Student: Which surface of the target, a bacterial DUF4390 domain-containing protein, does this 88-residue minibinder cover?

The target is: MGFTMRACKKPRWLAVLLLGGVLSGLAAQADFKVTRISPRVADGELVLSGTLELGLTSKVEEALSKGIPIDVIIDVSLYRKRPLIWDRLMQSWVMRRGISYHALSRQYLVAGHRPDAVESFTSLQAALAGMGTLEELKLPLNELPYGEDTYYVSVRASLDVEALPAPLRPVAYTSLAWHLNSGWTEWYVQH

The starting binder is: SEEKKRLKQELEDLPDELLRVLKRLIKRAKRRGDEEAYRKAMSYKGEIAEYFSQLPQGPGAPAQMSEEEIERVMRKVREMLKKFRKDE

Predicted structure:
Amino acid sequence: MGFTMRACKKPRWLAVLLLGGVLSGLAAQADFKVTRISPRVADGELVLSGTLELGLTSKVEEALSKGIPIDVIIDVSLYRKRPLIWDRLMQSWVMRRGISYHALSRQYLVAGHRPDAVESFTSLQAALAGMGTLEELKLPLNELPYGEDTYYVSVRASLDVEALPAPLRPVAYTSLAWHLNSGWTEWYVQH
Amino acid sequence: SEEKKRLKQELEDLPDELLRVLKRLIKRAKRRGDEEAYRKAMSYKGEIAEYFSQLPQGPGAPAQMSEEEIERVMRKVREMLKKFRKDE
């Protein structure tokens, strides 16, 4: 009963989709995307490996170049699937990573990749790639997953507008240039 | 609010209990070869499926509900649980 009008567009739009995809690639990656997360459970911990694409808009890049630090929030939620009923939220974690630019040394500093670690990069692209890399991020579990149940993690990366200087917040709340949010994506936990 | 947080916790726990009761009823009917009990348990499964299909699906469903919606769902789940437990 749900197949009313959408079927008539699919076979005729392949060429349009290909052209749209090319144009999107030329417009640069000015948004956040969770591209791959490989969650697993080991030693009472949820362990995440993967990548986040953290494309900044020119407005945010300009602010960063002027010394305004930019924070990214990484939200992780663990769910258990249930028959007939919505998925049960088991646990949530919130992580923060920051990037700042130091004009005298011409380096980008990324904090929060590991506890008490700050990494420096000579290019913004390298810094964003480093900031978006998850290398066996270990998150303690309150409850061990049952081996036969299906679990997944939902992951979102977003620019933290609240961490901006107070004069910028009203502009950031009302400007698409400051609304960088990957949305939630789901990644199944390997048994 | 603190009341809304408490309701959301109960909204996660109580449906698990409903599913556990259903699972026990099905398992017992199979073990005993009791066709009438099995059909009744399948009817209960259908009640759950029909009701929950009307609600938001997937992750974050309880977070999208108002306090009034949460209370309605909790009342319905408790009603089903009471009904199913009579056969336990």

Tutor: Mainly a loop and its flanking strands. There the target presents hydrophobic Pro83, Leu84, Ile85 and Trp86 beside positively charged Arg80, Arg82 and Arg88. All structures and binding outcomes here are computed, with no experiments behind them.

Student: What happens with binder Leu19 to Tyr?

Tutor: Leu19, in helix 1, rests against target Arg82, Pro83 and Ile85. The design is predicted to bind far more weakly than the start. It has no reliable placement on the target; perhaps the larger aromatic ring crowds the loop.

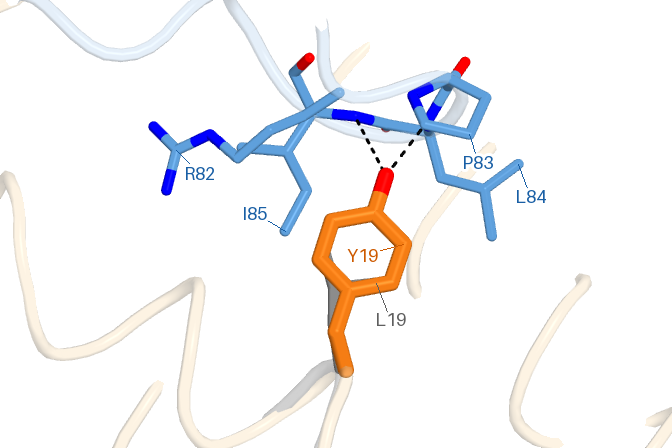
Leu19 to Tyr, with the old side chain gray, the new one orange, and target Arg82, Pro83, Leu84 and Ile85 blue. The close-ups each come from a single predicted structure, whose polar contacts are dashed; some don't hold up in repeat predictions, and the text doesn't count them.

Student: And binder Glu12 to Tyr, on the same helix?

Tutor: Glu12 forms a salt bridge with target Arg82 and backbone hydrogen bonds with Arg82 and Arg88. This design underperforms in silico. Its binding geometry is uncertain, plausibly because tyrosine cannot supply the negative charge.

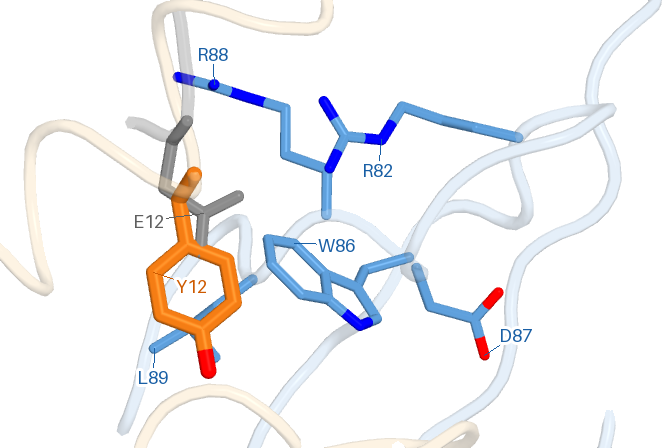
Glu12 to Tyr near target Arg82, Trp86 and Arg88.

Student: What about binder Ala61 to Ser?

Tutor: Ala61, in helix 3, touches target Trp86. Predicted binding is essentially unchanged. Serine keeps that contact, probably because it is similarly small.

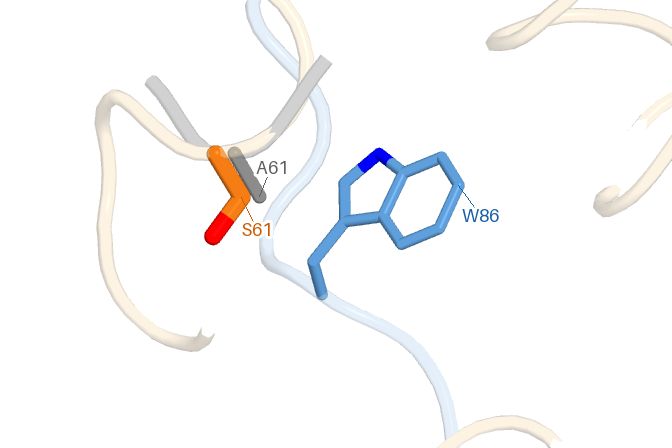
Ala61 to Ser beside target Trp86.

Student: Suppose the binder takes Asp16 to Leu with Ala61 to Ile?

Tutor: Asp16, in helix 1, forms salt bridges with target Arg80, Arg82 and Arg88, while Ala61 meets Trp86. The pair is predicted to diminish binding sharply. No convincing complex emerges, and either lost charge pairing or crowding at Trp86 could be responsible.

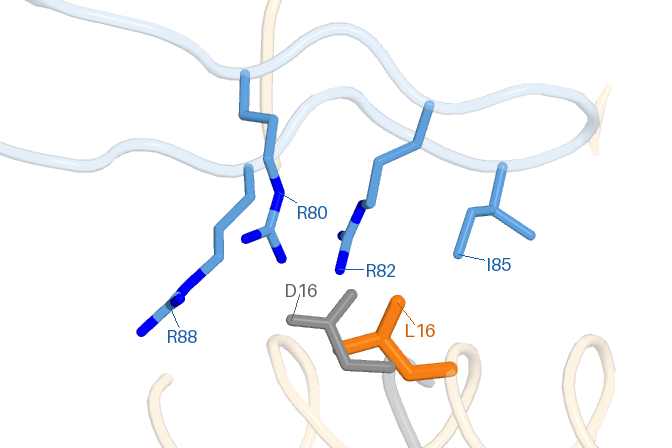
Asp16 to Leu among target Arg80, Arg82, Ile85 and Arg88.

Student: How does binder Gln57 to Lys fare?

Tutor: Gln57 sits in a loop without lasting target contact. The design outperforms the start in silico and becomes the current lead, so Lys57 carries forward. Lysine finds no stable partner either, leaving the gain unexplained by contacts.

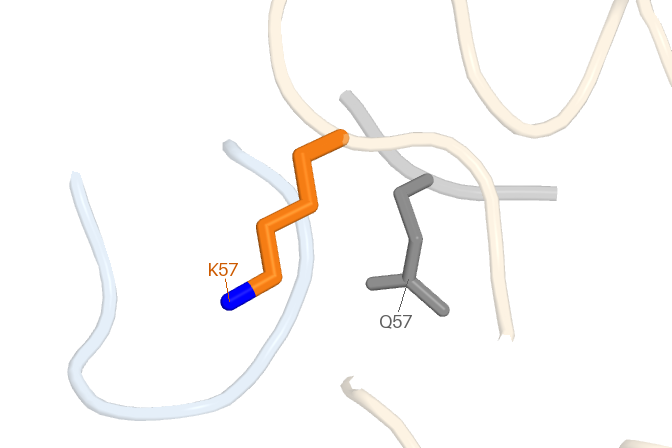
Gln57 to Lys, with no target residue close enough to draw.

Student: What if the binder adds Lys8 to Met and Val73 to Ile?

Tutor: Lys8, in helix 1, has no regular target partner; Val73, in helix 4, touches target Trp86. The design is predicted to bind more weakly than the current lead. Met8 stays unengaged and Ile73 still meets Trp86, but binder Ala61 loses its contact there. This result alone cannot separate the substitutions.

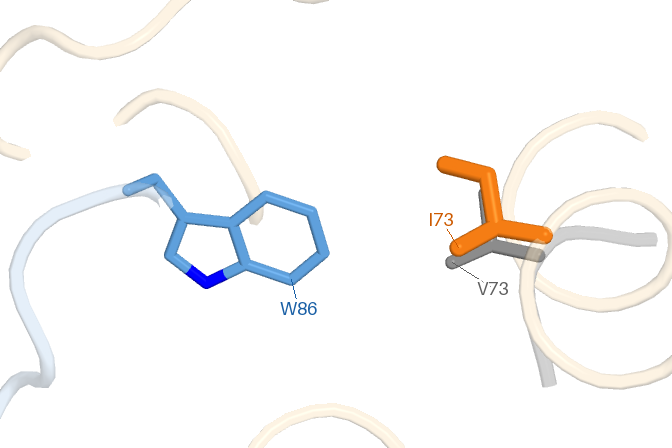
Val73 to Ile beside target Trp86.

Student: And Val73 to Ile by itself?

Tutor: Replacing only that valine against target Trp86 also underperforms in silico. Isoleucine preserves the contact, so the contacts offer no clear explanation.

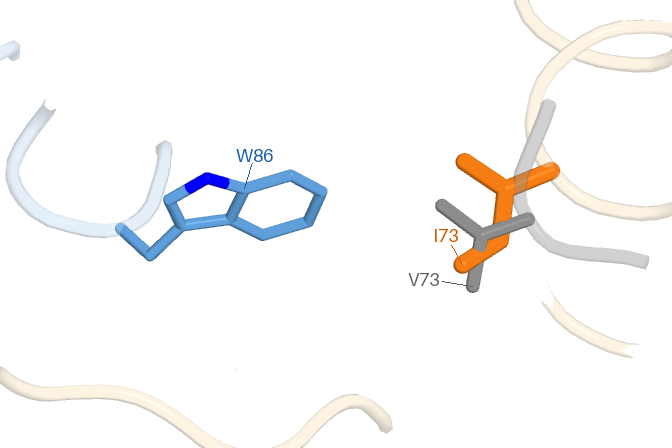
Val73 to Ile, shown with target Trp86.

Student: Then Lys8 to Met by itself?

Tutor: Binder Lys8 has no persistent contact to give up, and predicted binding stays level with the current lead. Methionine makes none either, although binder Pro59 parts from target Tyr152. This points to Ile73 as the likelier liability in the earlier pair.

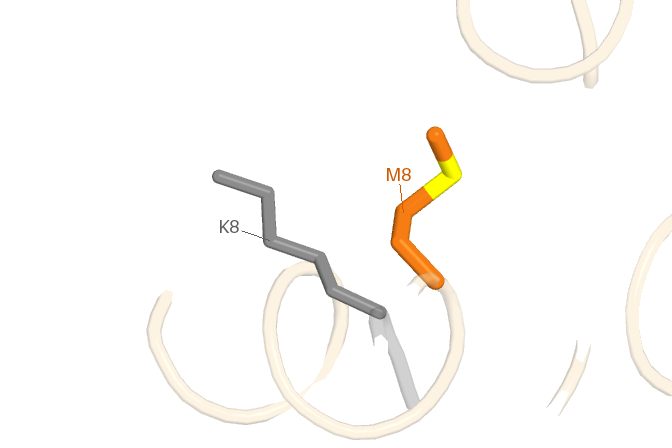
Lys8 to Met, with no target residue near enough to show.

Student: What about binder Pro59 to Lys together with Val73 to Ile?

Tutor: Pro59, in a loop, lies against target Tyr79, Tyr152 and Glu186, and Val73 against Trp86. The combination is predicted to diminish binding. Lys59 keeps Tyr79 and forms a salt bridge with Glu186 but loses Tyr152, while Ile73 no longer holds Trp86. The new charge pair may not repay the lost packing, though Ile73 alone could explain the decline.

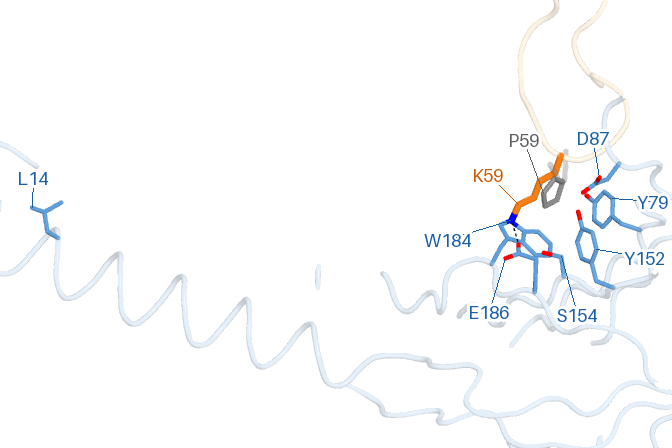
Pro59 to Lys among target residues including Tyr79, Tyr152 and Glu186.

Student: How do binder Glu12 to Ile and Asp13 to Glu do together?

Tutor: Glu12 engages target Arg82 and Arg88, and its neighbor Asp13 pairs with Arg88. The design underperforms the current lead in silico and cannot be placed with confidence. As with tyrosine, removing the acid at position 12 is a plausible cause, but the longer Glu13 may contribute.

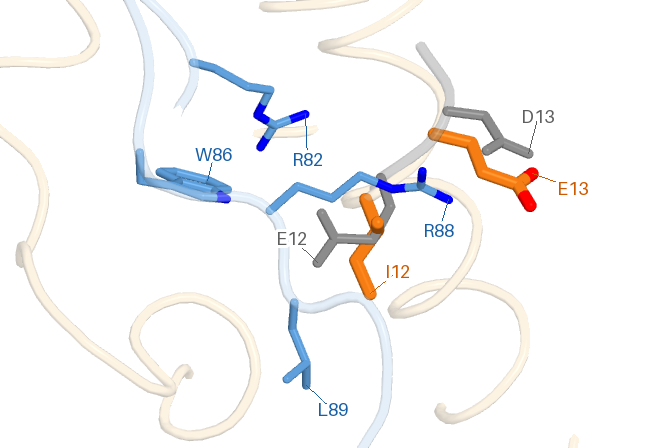
Glu12 to Ile and Asp13 to Glu near target Arg82, Trp86 and Arg88.

Student: And binder Pro15 to Leu with Val73 to Ile?

Tutor: Pro15, in helix 1, touches target Ile85, and Val73 touches Trp86. This design is predicted to bind far more tightly and becomes the current lead, retaining both substitutions. Leu15 reaches Ile85 and Trp86, and binder Glu12 now also leans on Trp86, which Ile73 only grazes. Some packing disappears: binder Ile48 with Ile85, Leu55 with Trp86, and Pro59 with Tyr152.

Because Ile73 alone underperforms in the same background, Leu15 probably drives the gain. Leucine offers more hydrophobic surface and, unlike proline, a backbone NH that may steady the helix.

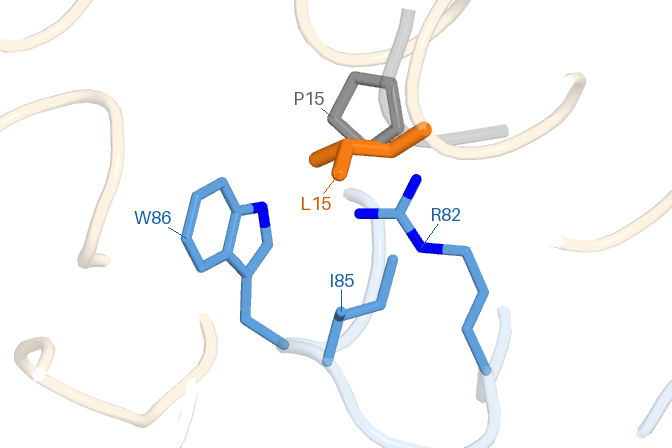
Pro15 to Leu beside target Arg82, Ile85 and Trp86.

Student: What does binder Lys8 to Met do in this setting?

Tutor: Lys8 still lacks a consistent partner, and the design roughly matches the current lead in silico. Met8 now reaches target Trp86 while binder Ala61 loses it, possibly an even trade. Lys8 stays.

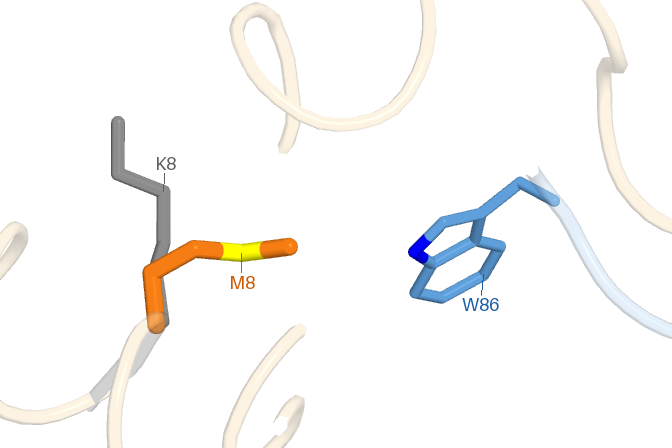
Lys8 to Met near target Trp86.

Student: What about binder Leu19 to Trp with Lys45 to Met?

Tutor: Leu19 now contacts target Arg82 and Ile85, and Lys45, in helix 2, lies along Leu84. The design is predicted to bind more weakly. Trp19 touches Pro83 instead and Met45 keeps Leu84, while binder Leu15 gains Arg82 and Ala49 gains Leu84. A bulky ring at position 19 may again disturb the fit, although Met45 could share the blame.

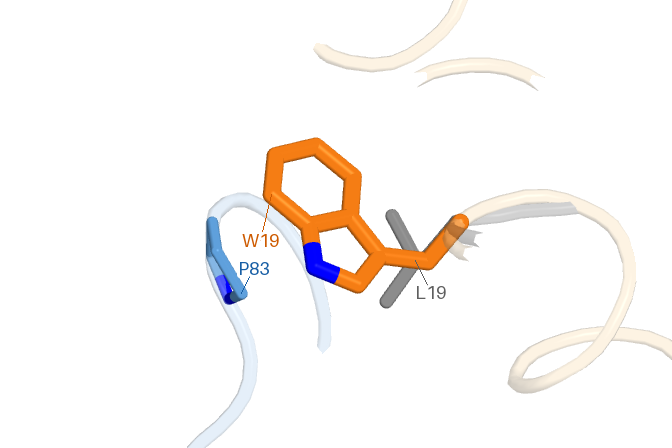
Leu19 to Trp by target Pro83, with the old binder overlaid on the new pose.

Student: And binder Lys45 to Met with Pro56 to Asp?

Tutor: Lys45 meets target Leu84, while Pro56, in a loop, just brushes Trp86. These substitutions are predicted to diminish binding greatly, and no dependable arrangement results. Aspartate might loosen the binder loop or bring charge too near Trp86, but neither substitution is tested alone.

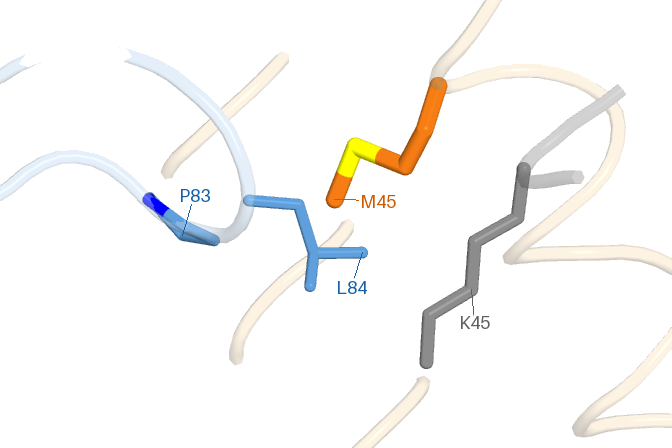
Lys45 to Met beside target Pro83 and Leu84.

Student: How does binder Met80 to Leu fare?

Tutor: Met80, in helix 4, makes no sustained target contact. Predicted binding is about the same, and the current lead stands. Leucine is likewise hydrophobic and unengaged, which probably explains the tolerance.

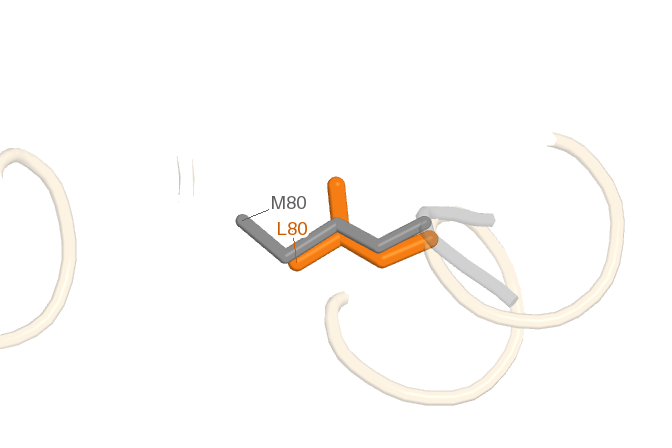
Met80 to Leu, with no target residue within drawing range.

Student: Which design is best overall?

Tutor: The one combining Pro15 to Leu, Gln57 to Lys and Val73 to Ile. It is predicted to bind far more tightly than the start, with a confidently modelled interface.

Its sequence is: SEEKKRLKQELEDLLDELLRVLKRLIKRAKRRGDEEAYRKAMSYKGEIAEYFSQLPKGPGAPAQMSEEEIERIMRKVREMLKKFRKDE

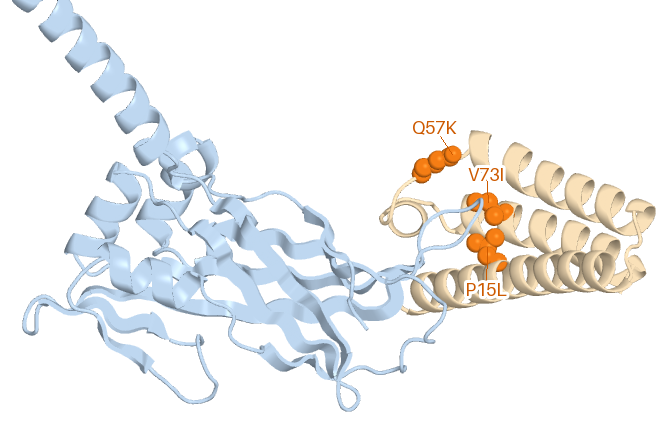
The final complex, with the target pale blue, the binder pale orange, and side chains differing from the start as orange spheres.

Student: So what does this target want from a binder?

Tutor: The predictions favor acids facing its arginines and a hydrophobic cradle around its loop. Binder Glu12, Asp13 and Asp16 supply the charges for target Arg80, Arg82 and Arg88. Binder Leu15 and Phe52 span target Ile85 and Trp86, with Leu19 against Ile85 and Arg82. Binder Leu11, Pro62, Met65 and a small residue at 61 surround Trp86, while Lys45 and Ile48 cover target Leu84 and Pro59 meets target Tyr79. Binder Lys57 is favored without an evident contact.

The predictions discourage large aromatics at binder position 19, uncharged replacements at 12 or 16, and Ile73 without Leu15. They also disfavor designs carrying Met45, Asp56 or Lys59, though those warnings, like the one for position 16, rest only on paired substitutions.